# Changing a nanobody against a helix-turn-helix regulator

The target is a helix-turn-helix transcriptional regulator from Pseudomonadota: MQAQRVVAHNLRKLRVKRGISQEALAVDADIDRTYVSRLERGLENPTVAVLERLAGALSAQITDFFVRPRSGEKFPEPLRGGRKPSR

The starting binder is a nanobody, numbered sequentially along its chain: QVQLVESGGGLVQTGDSLRLSCAASGRTGSIPVMGWFRQAPGKERELVAAINRRGNITYYADFAKGRFTISRDNAKNMLYLRMSSLKPEDTAVYYCAASTRGFLLLGRESSLYWGQGTQVTVSS

Predicted complex (target, then binder):
């Protein structure tokens, strides 16, 4: 399982649990809204510095982004957003 | 430790523009996030817009998109809200808010500073 997908999964869980939009998180974490969206889609490899800002904004620890899903919990499927038909 | 003073409110006509200002003083160092809230009579206070330290990442409530612009001038410790195409439903007390810990939108009240508010009244 790729670390980027684990981070994406946990970021979405934490944000939704706090009840905030990606746009609001972007302002508080000082991160572009589009980048937050791509992070949650598993399309980005964030730096430790970015994870630190996100953890701060979410009142969480950096290690929370690396919690593996519990036994029986589905992993997020890879997003298909990187391939658009140009047909 | 941070004091915020709003100005620029007043009585205007439907369709007018108005610019609100907020002066920050005290221990204003690098304030990570600032924003505007409003409260109409009988309603809960609601977020209007927010902006990060550099001024390049913004948030707008749906009612504000396309009509309001938030900005800040860090050299002057000023926050602004330019409101255009004003409607009677924009009538409210507008409050400036700041967070020194960067968590304005998460509502961590112990780290939030508020101004006294400035009245905006939009007549038909």
């Amino acid at each position: 399982m790729q670390a980027q997908r684990v981070v994406a999964h946990n970021l979405r869980k934490l944000r939704v649990k706090r009840g905030i939009s990606q746009e609001a998180l972007a302002v508080d974490a000082d991160i572009d809204r589009t980048y937050v969206s791509r992070l949650e889609r598993g399309l980005e490899n964030p730096t430790v510095a970015v994870l630190e800002r996100l953890a701060g904004a979410l009142s969480a620890q950096i290690t929370d982004f690396f919690v593996r899903p519990r036994s029986g919990e589905k992993f997020p499927e890879p997003l298909r957003g990187g391939r658009k038909p140009s047909r | 430790q941070v004091q915020l003073v709003e100005s620029g409110g007043g009585l205007v006509q439907t369709g007018d523009s108005l610019r609100l200002s907020c002066a920050a003083s005290g221990r204003t160092g690098s304030i990570p996030v600032m924003g505007w809230f409003r409260q109409a009579p009988g309603k809960e206070r609601e977020l209007v817009a927010a902006i990060n330290r550099r001024g390049n990442i913004t948030y707008y409530a749906d009612f504000a998109k396309g009509r309001f612009t938030i900005s800040r001038d860090n050299a002057k410790n000023m926050l602004y809200l330019r409101m255009s195409s004003l409607k009677p439903e924009d009538t409210a007390v507008y409050y400036c808010a700041a967070s020194t810990r960067g968590f304005l939108l998460l509502g961590r009240e112990s780290s939030l500073y508020w101004g006294q508010g400035t009245q905006v009244t939009v007549s038909s």

All structures and binding effects here are model predictions, so experiments might show something different.

1. Is the nanobody with Leu104Ile and Leu105Ser predicted to be a better binder than the starting design? No, a far poorer one. In the starting design, both CDR3 leucines hydrogen-bond through their backbones to target Asp28, and Leu105 also rests against target Ala24, Val27 and Asp28. The variant cannot be placed reliably on the target. Small, polar serine probably covers that patch poorly, although either change could be responsible. The starting design remains the template, the best design so far, on which each round builds.

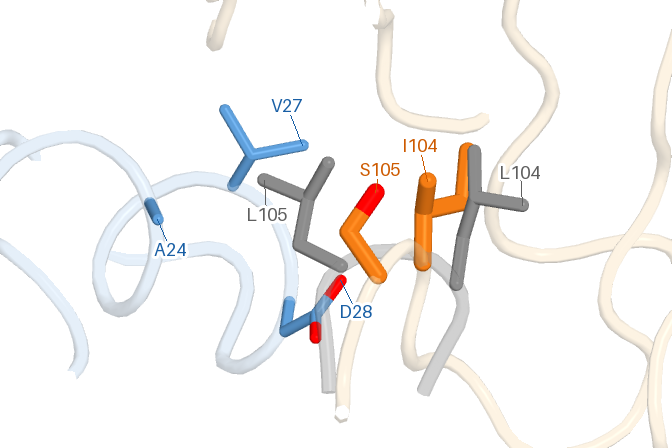
Leu104Ile and Leu105Ser are laid onto the earlier pose by target Ala24, Val27 and Asp28, with old side chains gray, new ones orange and target residues blue. Only one of the repeated predictions is pictured each time, with dashes for its possible hydrogen bonds; the discussion ignores those that don't recur across predictions.

2. Do Ala50Ser, Gly102Ser, Leu105Val and Leu106Trp weaken the modelled interaction? Yes, severely, and the template stays. Binder Ala50 and Gly102 only graze the target, whereas Leu106 sits against target Ile20 and Ala57 and bonds through its backbone to Asp28. No dependable arrangement emerges for the variant. Valine may be too short to replace Leu105, or tryptophan too bulky to replace Leu106, but the effects cannot be separated.

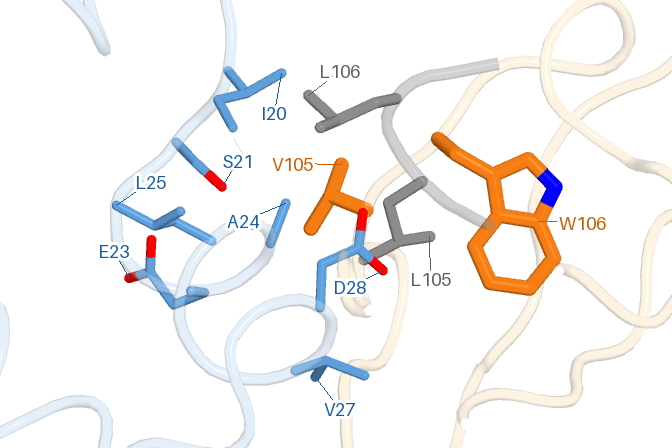
Leu105Val and Leu106Trp are laid onto the earlier pose near target Ile20, Ala24, Val27 and Asp28.

3. Would one expect the binder with Ile57Gly, Arg101Ser, Leu105Phe and Gly107Ser to bind less well than the template? No, much better binding is expected, and it becomes the template. Binder Phe105 keeps leucine's partners, while Gly57 gives up isoleucine's packing against target Ala26, Val27, Asp30 and Ile31. Neither new serine makes a lasting contact. As the binder shifts, its Phe103 gains target Asp28, its Leu106 gains target Arg18 and Leu58, and its Arg108 loses a hydrogen bond to target Ser59. A broader side chain at 105 and less bulk at 57 may improve the seating, though no change is isolated.

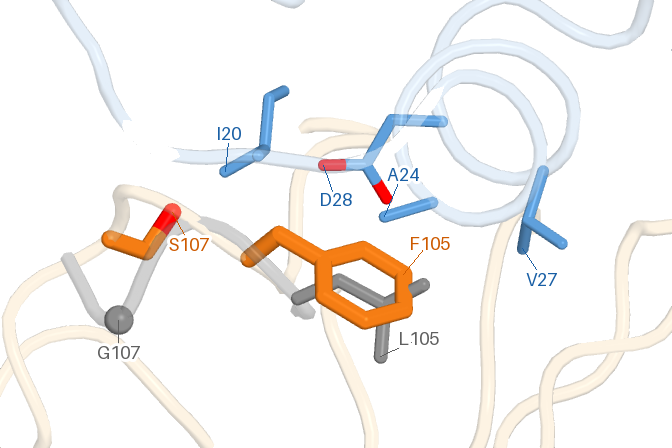
Leu105Phe and Gly107Ser appear with target Ile20, Ala24, Val27 and Asp28.

4. Are Asn52Lys, Tyr59Phe, Phe103Asp and Phe105Ile predicted to make the binder stickier? No, much less sticky, so they are dropped. In the template, binder Asn52 hydrogen-bonds to target Asp30, Tyr59 lies against target Glu23 and Ala24, and both phenylalanines meet target Asp28. The variant's position is uncertain. Plausibly, losing both CDR3 rings removes packing, while aspartate at 103 brings a like charge close to target Asp28.

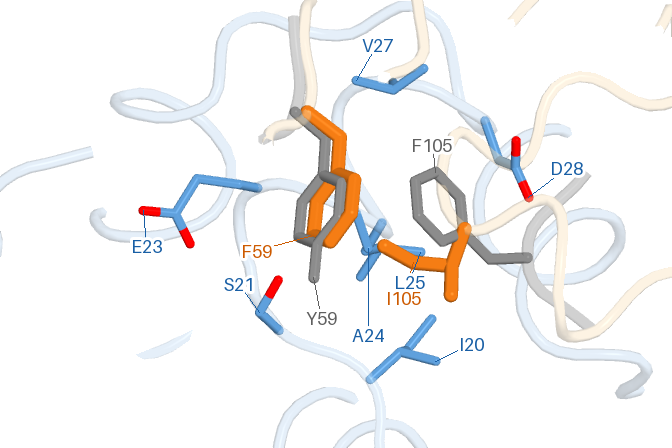
Phe105Ile and Tyr59Phe are laid onto the earlier pose near target Glu23, Ala24, Val27 and Asp28.

5. What is the predicted binding consequence of Gly57Trp, Thr58Met, Leu104Arg and Phe105Val? Decline. It is a steep one, and the template stands. Binder Gly57 and Thr58 lightly brush target Val27, while the backbones of Leu104 and Phe105 hold target Asp28. The variant finds no convincing fit. Larger CDR2 side chains may crowd the edge of the interface, and valine offers less surface than the ring it replaces.

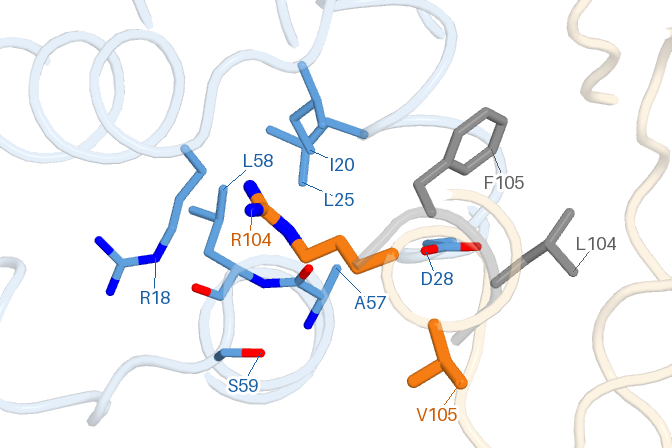
Phe105Val and Leu104Arg are laid onto the earlier pose near target Arg18, Ile20, Asp28 and Ala57.

6. Is a gain, a loss or no change in binding predicted from Phe103Asn, Leu104Ile, Phe105Leu and Leu106Ile? A large loss, so none is kept. This CDR3 stretch of the template spans target Ala24, Val27 and Asp28 and reaches Ile20, Gly56 and Ala57. The new contacts cannot be assigned with confidence. The stretch stays mostly hydrophobic, which suggests that side-chain size and shape matter as well as greasiness.

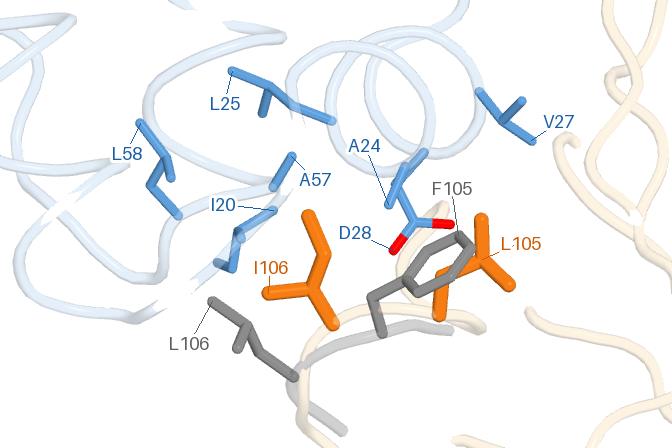
Leu106Ile and Phe105Leu appear with target Ile20, Ala24, Val27, Asp28 and Leu58.

7. Is the version with Val33Pro, Ile51Thr, Thr58Ile and Phe105Met predicted to be a better binder than the template? No, a far poorer one, and it is set aside. The binder shifts, yet Met105 keeps the ring's partners and the backbone bond to target Asp28. Binder positions 51 and 58 remain peripheral, and Pro33 loses valine's faint contact with target Val27 and Asp28. These small differences do not explain so large a drop.

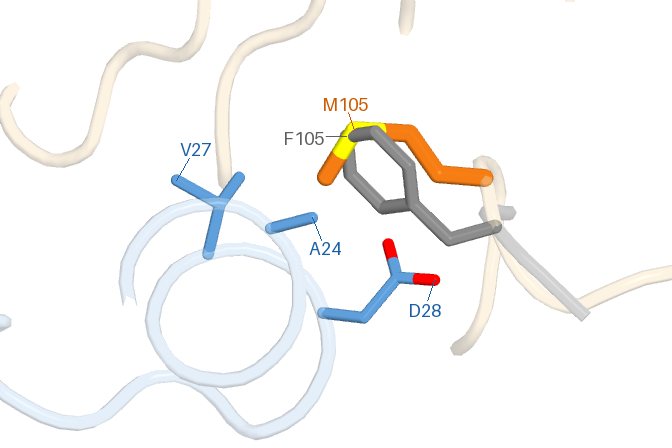
Phe105Met appears with target Ala24, Val27 and Asp28, the old binder laid onto the new pose.

8. Do Ile51Leu and Gly57Arg weaken the computed interaction? Yes, greatly, leaving the template as it is. Both original CDR2 residues only skim target Val27, and the variant has no trustworthy placement. Arginine might seem suited to this acidic surface, but it may fit poorly in the seating adopted in round 3. Leucine at 51 could also disturb the loop's support.

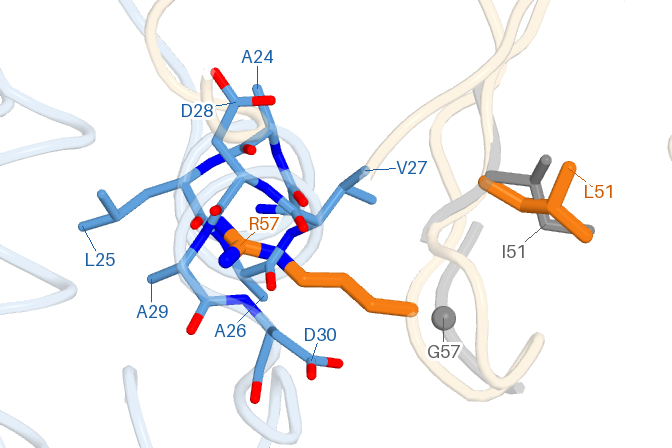
Gly57Arg and Ile51Leu are laid onto the earlier pose near target Glu23, Val27 and Asp30.

9. Would one expect the binder with Tyr59Ala and Phe103Leu to bind less well than the template? Yes, its predicted binding is much weaker, and both changes are discarded. Binder Ala59 keeps target Glu23 but loses Ala24. Binder Leu103 keeps target Ala57 but loses Asp28 and Gly56. Closer contact between binder Val33 and target Val27 does not compensate. Each ring appears to bridge target residues that the smaller replacement cannot span.

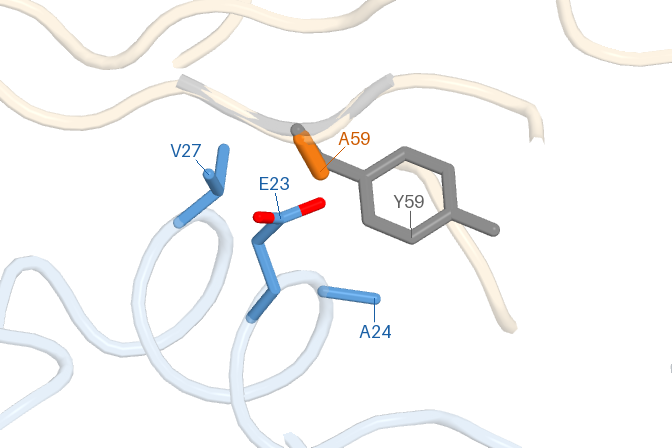
Tyr59Ala appears with target Glu23, Ala24 and Val27, the old binder laid onto the new pose.

10. Are Leu104Arg and Phe105Leu predicted to make the binder stickier? No, far less sticky, so the template holds. Both positions normally bond through their backbones to target Asp28, but the variant does not settle into a clear position. Leucine at 105 supports that bond in the starting design, which casts suspicion on arginine at 104, although losing the ring may also contribute.

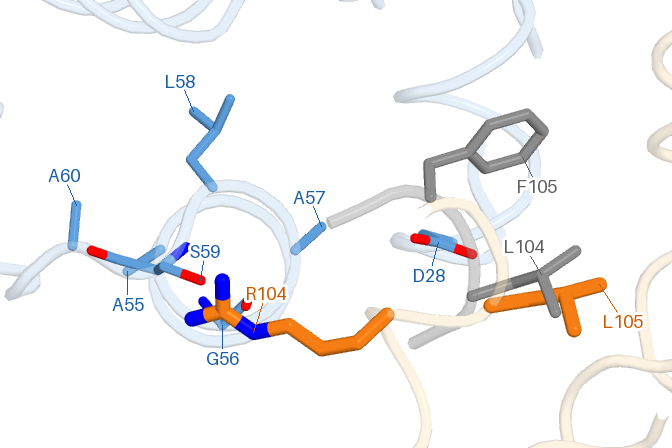
Phe105Leu and Leu104Arg are laid onto the earlier pose near target Asp28, Gly56 and Ala57.

11. What verdict describes the modelled effect of Val33Leu and Gly102Leu on binding? Decline. The fall is large, and neither change is carried forward. Binder Val33 and Gly102 lie just within reach of target Asp28, and where the variant would sit is unclear. There may be little room for added bulk here, or CDR3 may need glycine's backbone freedom.

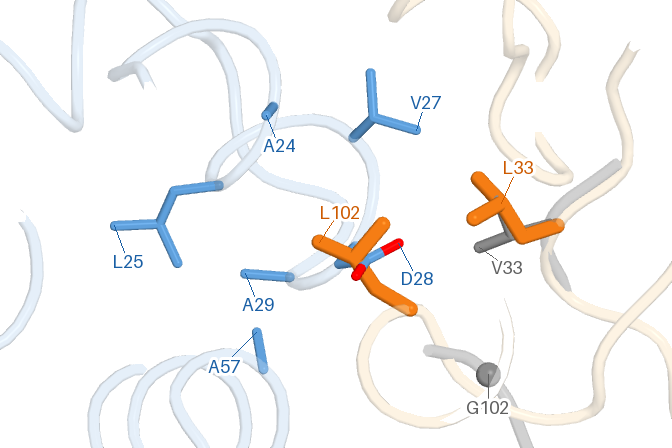
Gly102Leu and Val33Leu are laid onto the earlier pose near target Val27, Asp28 and Ala29.

12. Do Gly57Arg, Gly102Asn, Phe103Arg and Leu106Phe bring a gain, a loss or no change in predicted binding? A heavy loss, and the template is retained. Binder Phe103 covers target Asp28, Gly56 and Ala57, while Leu106 meets target Arg18, Ile20 and Leu58. No reliable complex is obtained for the variant. Arginine is probably a poor substitute for a nonpolar ring, and replacing both glycines may strain the loops.

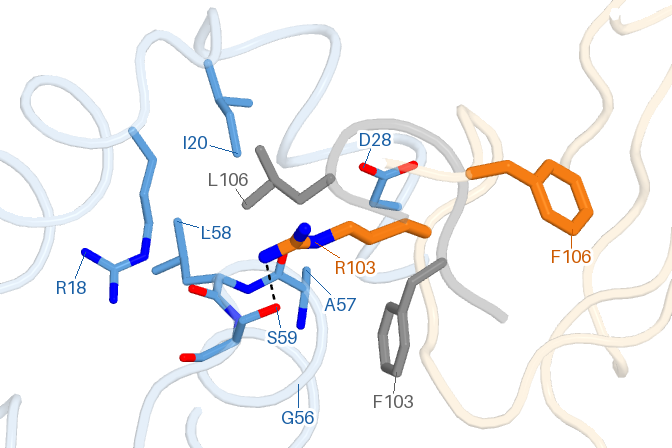
Phe103Arg and Leu106Phe appear with target Arg18, Ile20, Asp28, Gly56 and Ala57.

13. Is the nanobody with Arg53Ser and Leu112Val predicted to be a better binder than the template? Yes, it is better, and it becomes the new template. Binder Arg53 has no stable partner, whereas Ser53 hydrogen-bonds to target Asp30 through both backbone and side chain. Binder position 112 makes no lasting contact either way. The pose shifts: binder Arg54 forms a salt bridge with target Asp32, and Val33 and Tyr59 settle against target Asp28 and Val27, respectively. In exchange, binder Asn52 loses its bond to target Asp30, Phe105 its packing with target Val27, and Leu106 its contact with target Arg18. Serine, whose short hydroxyl side chain suits a carboxylate, is the likelier cause, but it is not tested alone.

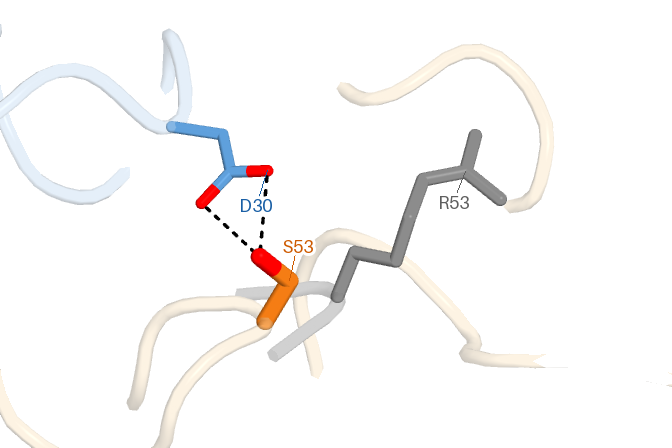
Binder Arg53Ser appears with target Asp30.

14. Do Arg54Tyr, Phe103Tyr, Leu106Ala and Ser107Pro weaken the predicted interaction? Yes, sharply, so they are left behind. In this template, binder Leu106 nestles among target residues including Ile20, Leu25 and Ala57, and Ser107 hydrogen-bonds to target Ser59 and the Gly56 backbone. The variant's contacts are unresolved, but its chemistry suggests several costs. Tyrosine cannot keep the salt bridge to target Asp32, alanine would underfill the leucine's site, and proline cannot donate serine's hydrogen bonds.

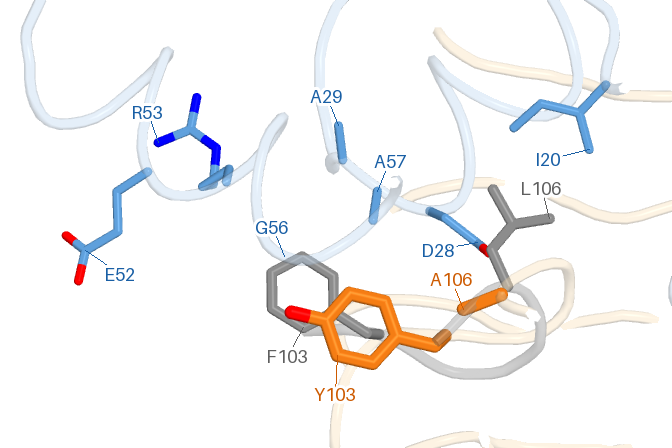
Leu106Ala and Phe103Tyr appear with target Ile20, Asp28, Arg53, Gly56 and Ala57.

15. Would one expect the binder with Val33Asn and Asn52Lys to bind less well than the template? Yes, its predicted binding is far weaker, and the template stays. Binder Val33 now presses against target Val27 and Asp28, while Asn52 has only glancing contact with target Val27 and Asp30. The variant cannot be positioned with any certainty. Asparagine may spoil a nonpolar contact, and lysine may be too long for this spot despite the acid nearby.

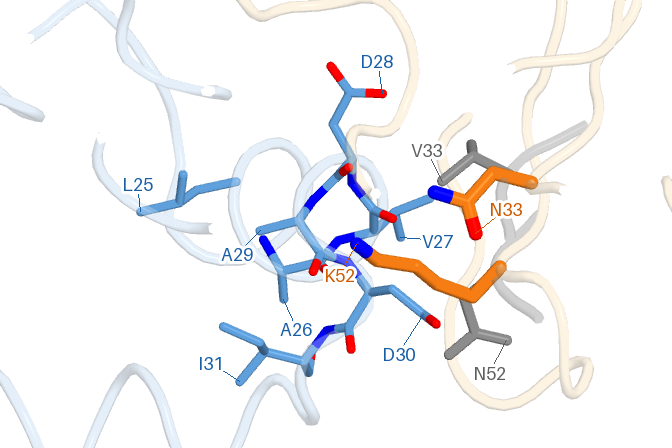
Asn52Lys and Val33Asn are laid onto the earlier pose near target Val27, Asp28 and Asp30.

16. Are Ile31Leu and Thr58Ala predicted to make the binder stickier? Yes, stickier, and both join the template. Binder residue 31, in CDR1, has no persistent target contact before or after, and Ala58 brushes target Glu23 and Val27 just as threonine does. Elsewhere, binder Phe103 gains target Ala29. A subtle adjustment of the loops is possible, but contacts at the changed positions do not explain the improvement.

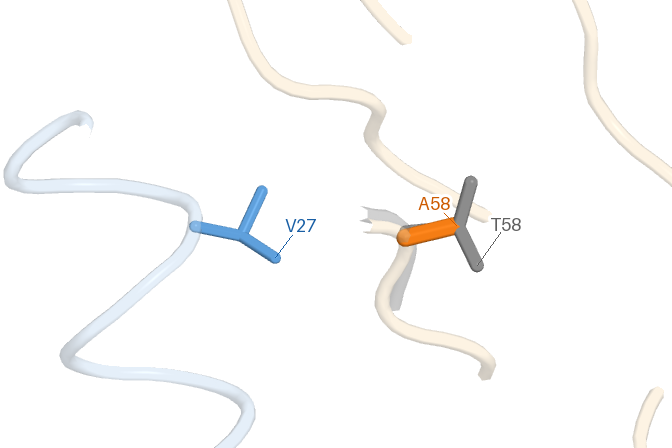
Thr58Ala appears with target Val27.

17. What do Ile51Phe and Leu106Trp bring to computed binding? Decline. It is a large one, and the template is unchanged. Binder Ile51 is marginal to the interface, but Leu106 fits among target Ile20, Ala24, Leu25, Asp28 and Ala57. As with the same tryptophan in round 2, no credible pose results. The site may be too tight for it, although other changes accompany it both times.

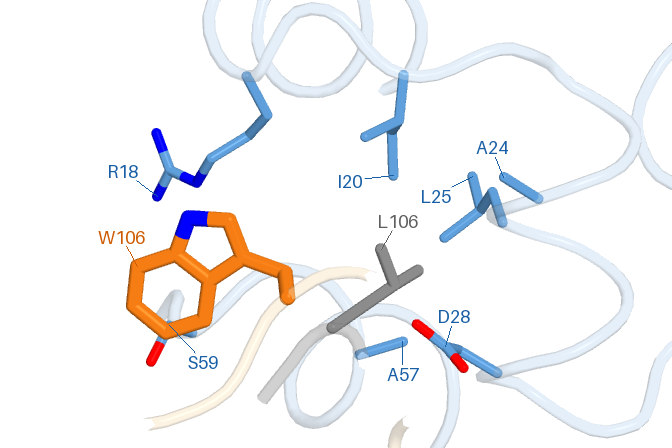
Leu106Trp appears with target Ile20, Ala24, Leu25, Asp28 and Ala57.

18. Is the predicted effect of Arg54Leu and Tyr59Leu on binding a gain, a loss or no change? A large loss, so neither is adopted. Binder Leu54 forfeits the salt bridge to target Asp32 and merely grazes Asp30. Binder Leu59 keeps target Ala24 but loses Glu23 and Val27. In the shifted pose, binder Phe103 trades its packing against target Asp28, Ala29 and Arg53 for a backbone bond to Asp28, while binder Pro32 and Leu104 pick up target Asp30 and Ala24, respectively. These additions apparently cannot replace the charge pair and the aromatic coverage.

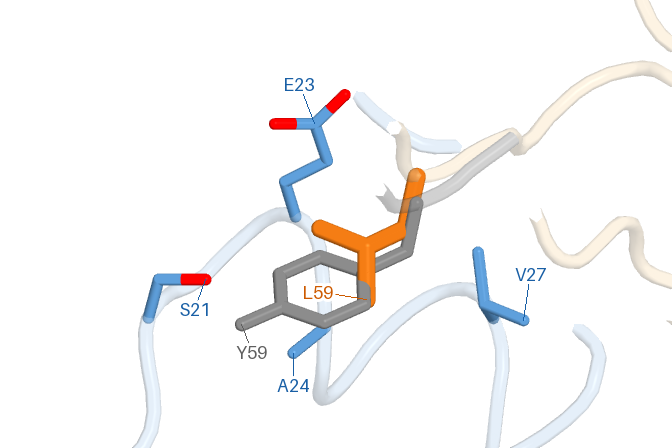
Tyr59Leu appears with target Ser21, Glu23, Ala24 and Val27.

The best design is the template from round 16, which has a confidently modelled interface and is predicted to bind far better than the start. It carries Ile31Leu, Arg53Ser, Ile57Gly, Thr58Ala, Arg101Ser, Leu105Phe, Gly107Ser and Leu112Val.

Its sequence is: QVQLVESGGGLVQTGDSLRLSCAASGRTGSLPVMGWFRQAPGKERELVAAINSRGNGAYYADFAKGRFTISRDNAKNMLYLRMSSLKPEDTAVYYCAASTSGFLFLSRESSVYWGQGTQVTVSS

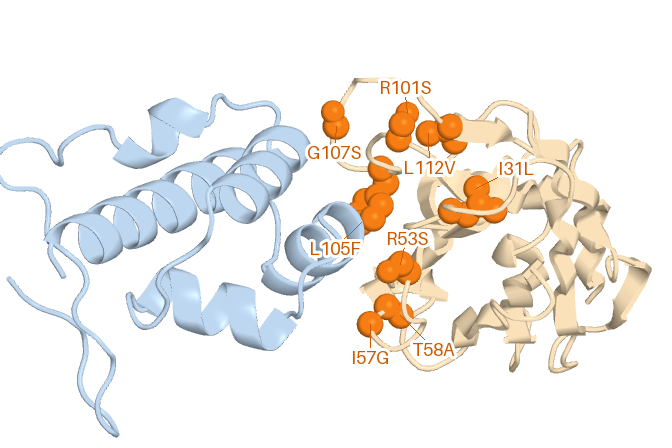
The whole final complex shows the target in pale blue and the binder in pale orange, with side chains that differ from the start as orange spheres.

Against this target, the predictions favor a CDR3 whose backbone at 104 to 106 hydrogen-bonds to target Asp28, with hydrophobic side chains around it. Binder Phe103 reaches from target Asp28 and Ala29 to Arg53, Gly56 and Ala57, Phe105 covers target Ala24, and Leu106 fills the site by target Ile20 and Leu25. Outside CDR3, they favor a compact valine at binder 33 and a tyrosine at 59 against target Val27, a small hydrogen-bonding serine at 53 for target Asp30, and a positive arginine at 54 for target Asp32.

The predictions disfavor designs that lose the rings at binder 59, 103 or 105, put charge at 103 or 104, resize Leu106, or replace the glycines at 57 and 102 with larger residues. Since every round combines changes, these preferences are inferences about positions working together.